Side-chain preferences of a minibinder against a bacterial blue copper protein

The target was a bacterial protein containing a blue (type 1) copper domain.

Target sequence: MRFALLTTVVAFGALACGGNKGDQNQTQTQAAPPAPPAGTAPATPTGPVTEVKMTGNGSTKAGFEPNSITIAPGATVRFVNVAGGPHNITFWPDSIPAGGAAALNAGMKNTMDNLSGPFLTNPNDTYDVSFANAPKGTYKGYCTPHLPLGMKITIKVQ

Its binding site was a proline-rich surface made mostly of loops, offering both nonpolar side chains and exposed backbone to a helical minibinder of 94 residues.

Starting binder sequence: DKEAEFEALYAEFKRRTRKELAKRVPPEKRAKFDHLLELFMNSLAPVFLYAFDDGLLEGMDIDKFIRGDVPPKLEELRRRFRLMMRQMMEEALA

Modelled complex:
Amino acid sequence: MRFALLTTVVAFGALACGGNKGDQNQTQTQAAPPAPPAGTAPATPTGPVTEVKMTGNGSTKAGFEPNSITIAPGATVRFVNVAGGPHNITFWPDSIPAGGAAALNAGMKNTMDNLSGPFLTNPNDTYDVSFANAPKGTYKGYCTPHLPLGMKITIKVQ
Amino acid sequence: DKEAEFEALYAEFKRRTRKELAKRVPPEKRAKFDHLLELFMNSLAPVFLYAFDDGLLEGMDIDKFIRGDVPPKLEELRRRFRLMMRQMMEEALA
């Protein structure tokens, strides 16, 4: 009931038509030297990618799926915006291992604030957090707007 | 009826936020701006609801809040609002 008015809005924004008029703008930054096939999968020996979905209904439910993961040192966690956004990943500085803040600062691009990733607004938008050089231990994070709904994740590097 | 009270407060907060930020939005971007504002502000509602339930919003001046003139008890809430509105505006104007 408290979010009755807000529920209506979710339906409107979620379905920006498939008119993908993002055309090539996103991919047209044109700095295409890393000839696509060369750069990514086979020559990348150091970083398995673990996917975490960011979900919700835009009002009363929001979450990371899974909300608890274990990764090897040097892995990348790819956050995928599925529904109920905007979502982001923010880490609590007091809930990460010593040295972890420096590693996350190096592994997070375009942060909006200390250890706070940008908000993902469109379905299937992604944000990669590199754990390169991240100390082993537990890293706790949350979604800035959805923490009150329990949108938290625990990432164990071991 | 606290639910109705919060809904009225938040609707007014959203309305004034839209009015203030729309000043920076050219006509051809207005539909995109309106959509993104609803999306971002609706996602922030749970944070404000929890603050409302905790009594933190008592005496809040909406216009001062939007400008960033807030007492210490509202500084964290204002910081979250500012970060989200900044990115929302960047996307709307892109």

All structures and binding effects described here were computed, and none was measured. In the starting model, the binder's second helix lay across target P86, F119 and the stretch from P145 to L149. Its fourth helix reached target M112, D113, F119, T121 and T144. Each candidate was compared with its parent sequence, the best design up to that point, and mutations were carried forward only when they improved on it.

The first candidate combined R79A and R86M and was flagged for a large predicted loss of affinity. In the binder's fourth helix, R79 had formed a salt bridge with target D113, and R86 a hydrogen bond to the backbone of target M112. Neither replacement could supply those interactions. The variant could not be placed reliably on the target, and the two effects could not be separated.

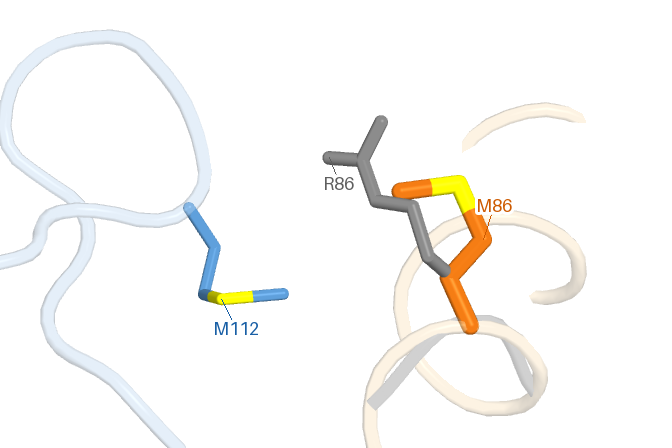
Binder mutation R86M overlaid on the parent pose near target M112, with the old side chain in gray, the new one in orange and the target in blue. Only one of the repeated predictions is pictured each time, with dashes for its possible hydrogen bonds; the text follows the consensus of the predictions, so the two can differ.

The F40W variant was predicted to bind far less tightly than the parent sequence. Binder F40, in the second helix, had nestled against target P86, F119 and T121. With tryptophan no dependable arrangement emerged, suggesting that the larger ring did not fit.

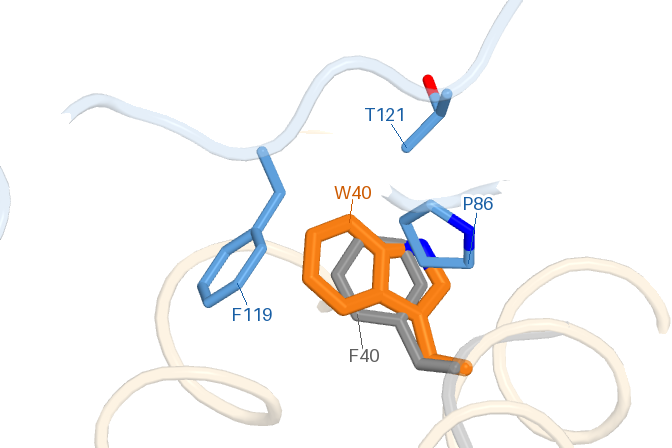
F40W overlaid on the parent pose, with target P86, F119 and T121.

For E7Q with D53Y, computed binding was essentially unchanged. Binder E7, in the first helix, had only grazed target R2, and glutamine made no lasting contact. Position 53 in the second helix engaged the target with neither side chain. Although the binder shifted, both positions appeared peripheral.

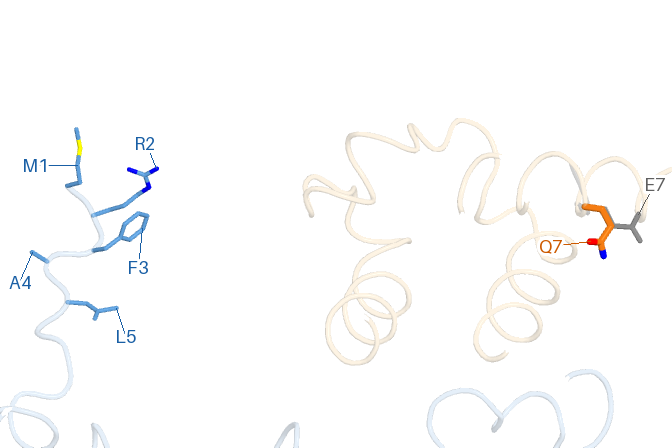
E7Q beside target residues M1 to L5.

Between the parent sequence and a candidate carrying E3Y and E91N, the parent was by far the better predicted binder. Binder E3 had formed a salt bridge with target R2, while E91 in the fourth helix had hydrogen-bonded to target T121. The variant had no well-defined binding mode. The shorter asparagine may have failed to reach T121, but it was not tested alone.

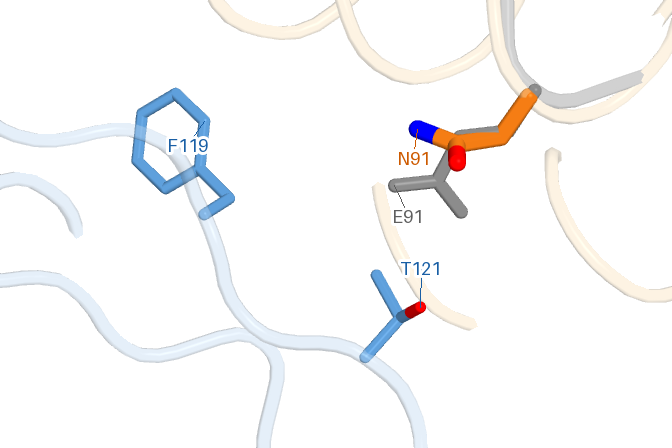
E91N overlaid on the parent pose, with target F119 and T121.

Introducing E7D and R86M loosened the binder's modelled grip. The binder moved, and neither new residue held a steady contact. Because E7 had contributed so little contact, the lost hydrogen bond from R86 to the backbone of target M112 was the likelier cause, though this remained an inference.

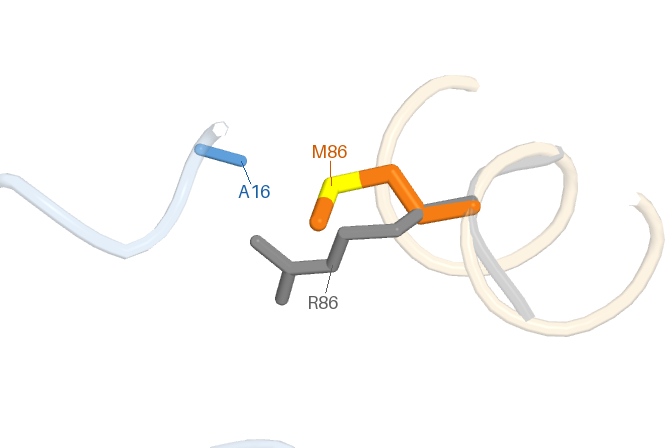
R86M near target A16, with the parent binder overlaid on the new pose.

With S43V, the binder was expected to hold the target much more loosely. The small S43, in the second helix, had rested against target P86, and the variant found no convincing placement. A branched side chain probably crowded this close approach, and valine also lacked the serine hydroxyl.

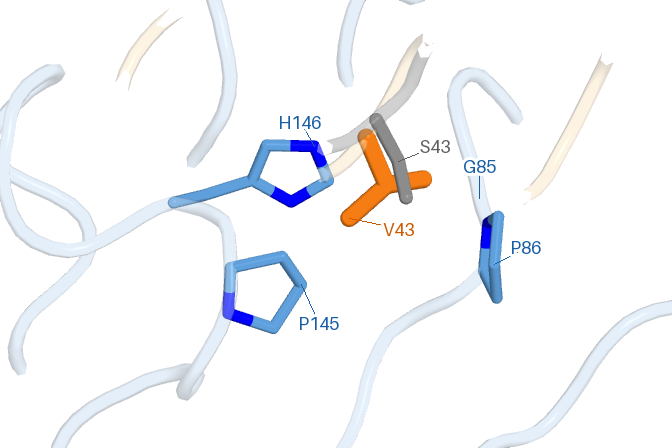
S43V overlaid on the parent pose, with target G85, P86, P145 and H146.

Pairing E38L with M84K brought a large predicted drop in affinity. Binder E38 had merely brushed target V9, whereas M84 in the fourth helix had lain against target F119 and P145. No reliable complex was obtained. Placing a charged lysine against those nonpolar rings was a plausible cause, although E38L could not be excluded.

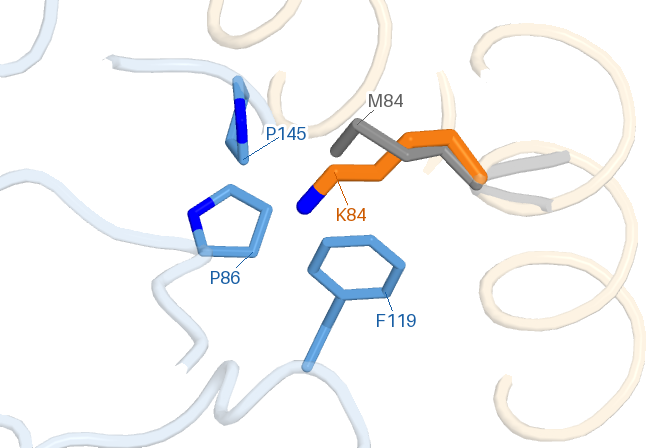
M84K overlaid on the parent pose, with target P86, F119 and P145.

The E3Q variant was modelled as binding about as tightly as the parent sequence. The binder shifted, and its first helix gave up the salt bridge and packing between E3 and target R2. That interaction therefore seemed dispensable, pointing toward E91N in the earlier pair, although tyrosine at position 3 might have carried its own penalty.

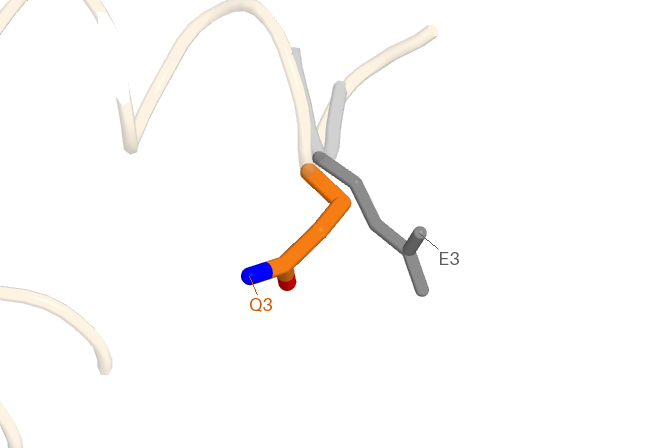
E3Q with the parent binder overlaid on the new pose and no target residue near enough to draw.

For S43T with L49V, computed binding decreased sharply. These second-helix residues had contacted target P86 and F3, respectively, and the variant's placement was uncertain. Threonine retains a hydroxyl but branches like valine, so crowding at position 43 would fit both results. The shortening of L49 may also have contributed.

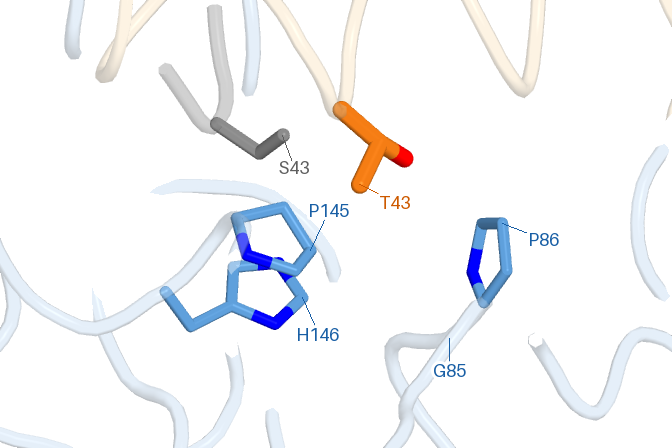
S43T with target G85, P86, P145 and H146.

Set against the F40N variant, the parent sequence was much the stronger predicted binder. Asparagine scarcely reached target P86 and lost the contacts with F119 and T121, while binder S43 also came away from P86 as the pose shifted. Together with F40W, this suggested a need for a nonpolar group of about phenylalanine's size.

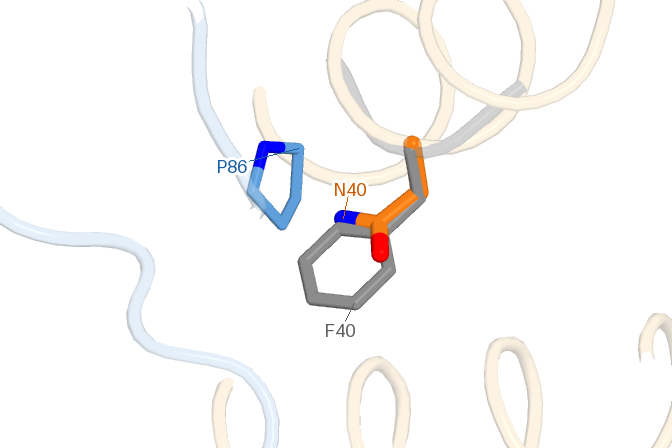
F40N near target P86, with the parent binder overlaid on the new pose.

Introducing V47Q improved the binder's modelled grip. Valine in the second helix had leaned on target P145 and P148. In a shifted pose, glutamine kept the P148 contact and hydrogen-bonded to the backbone of target T144 and P145. Its longer reach and amide group apparently suited this exposed loop, and the variant became the parent sequence.

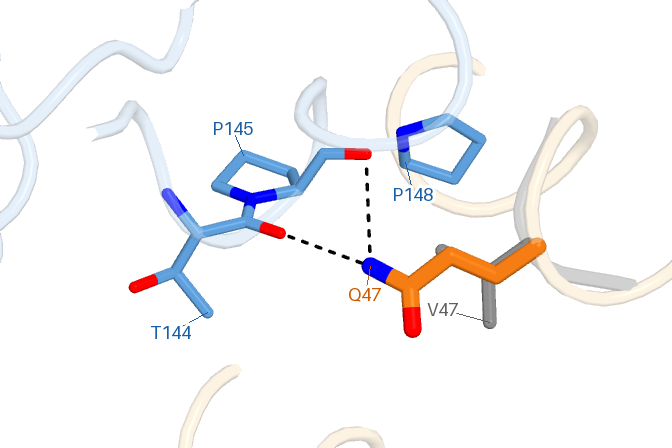
V47Q with target T144, P145 and P148, the parent binder overlaid on the new pose.

With D54R, the binder was expected to attach more loosely. Neither side chain at this second-helix position touched the target steadily, but the binder shifted and its Y50 lost both packing and a backbone hydrogen bond with target P148. The effect thus seemed indirect.

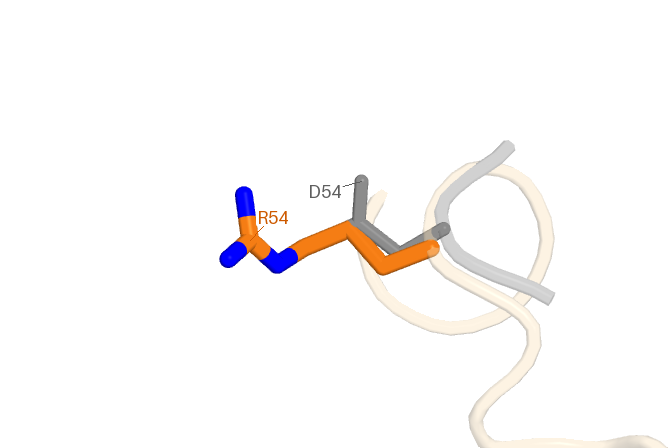
D54R, with no target residue near enough to draw.

The combination of Q47A and Y50R gave a predicted gain in affinity and became the parent sequence. Alanine surrendered the glutamine's hydrogen bonds and only skimmed target P148, while R50 reproduced the tyrosine's packing and backbone hydrogen bond at that proline. A shift also brought binder L83 against target F119. This may have offset the loss, but neither mutation could be credited alone.

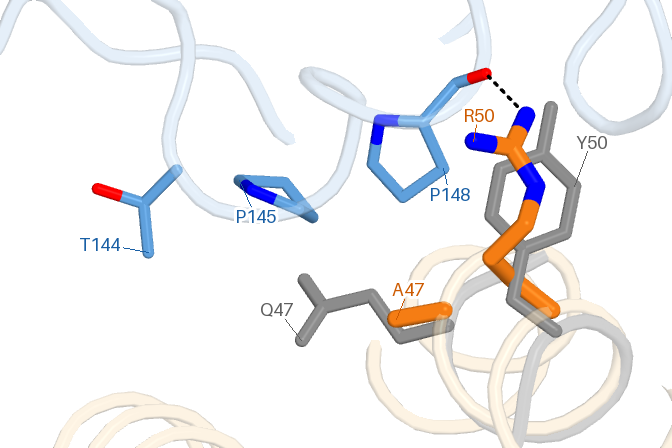
Q47A and Y50R with target T144, P145 and P148.

A candidate carrying D54R and R80T was predicted to bind more tightly than the parent sequence, and both mutations were kept. R54 again made no stable contact, and T80 in the fourth helix rested on target T144 as arginine had. The binder adopted a different pose, but these contacts did not explain the gain. Since D54R alone had been unfavorable in an earlier parent, its effect may have depended on context.

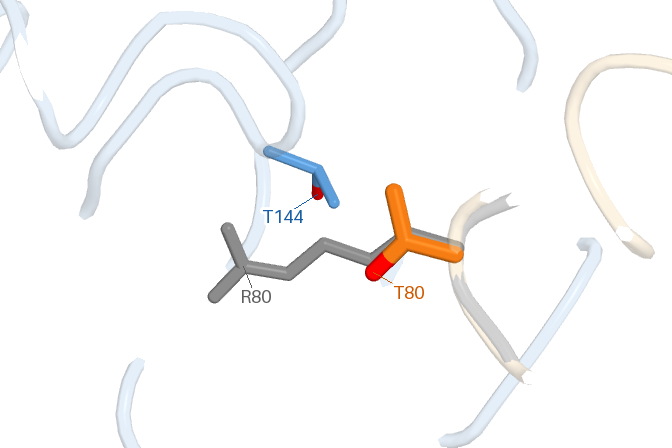
R80T near target T144, with the parent binder overlaid on the new pose.

For A47Q, computed binding increased, and the mutation was retained. Where alanine had hardly met target P145 and P148, glutamine lay against both and hydrogen-bonded to the backbone of target T144, although binder T80 lost its contact there. Glutamine had now outperformed both valine and alanine as a single mutation, probably by combining packing with backbone recognition.

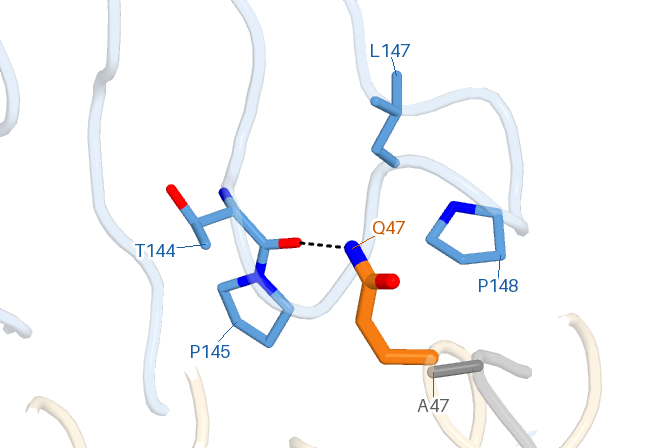
A47Q with target T144, P145, L147 and P148.

Of the parent sequence and its S43I variant, the parent was the better predicted binder by a wide margin. By this stage binder S43 sat against target P86 and hydrogen-bonded both to its backbone and to target H146. Isoleucine, which yielded no trustworthy pose, added bulk and removed the hydroxyl, consistent with a space too tight for branched side chains.

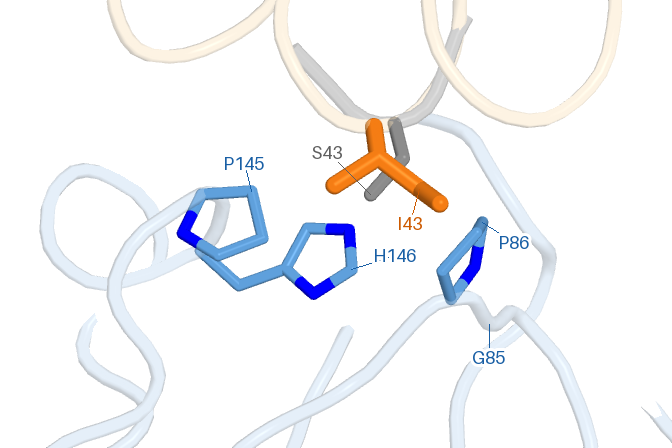
S43I overlaid on the parent pose, with target G85, P86, P145 and H146.

The best design overall carried V47Q, Y50R, D54R and R80T. It was predicted to bind far better than the starting sequence, and its interface was modelled with confidence.

Final binder sequence: DKEAEFEALYAEFKRRTRKELAKRVPPEKRAKFDHLLELFMNSLAPQFLRAFDRGLLEGMDIDKFIRGDVPPKLEELRRTFRLMMRQMMEEALA

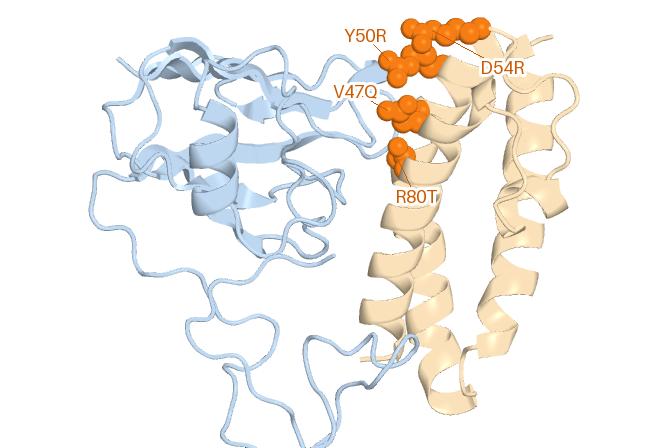
The final complex, with the target in pale blue, the binder in pale orange and side chains that differ from the start as orange spheres.

Taken together, the predictions favored a binder that covered the target's prolines and F119 with closely fitting side chains while hydrogen-bonding to the surrounding backbone. In the binder's second helix, this meant phenylalanine at position 40 against target P86 and F119, serine at 43 beside P86 and H146, and glutamine at 47 reaching T144, with arginine accepted at 50 against P148. In the fourth helix, the best design kept nonpolar L83 against target M112 and M84 against F119 and P145. Around them, binder R79 paired with target D113, R86 and Q87 bonded to the backbone of M112 and F119, and E91 bonded to T121, although support for these roles came only from paired mutations or modelled contacts. Binder positions 3, 7 and 53 tolerated some change. The predictions argued against a larger ring or a small polar residue at 40 and branched side chains at 43, and less directly against a charge at 84 or the loss of the long polar side chains at 79, 86 and 91.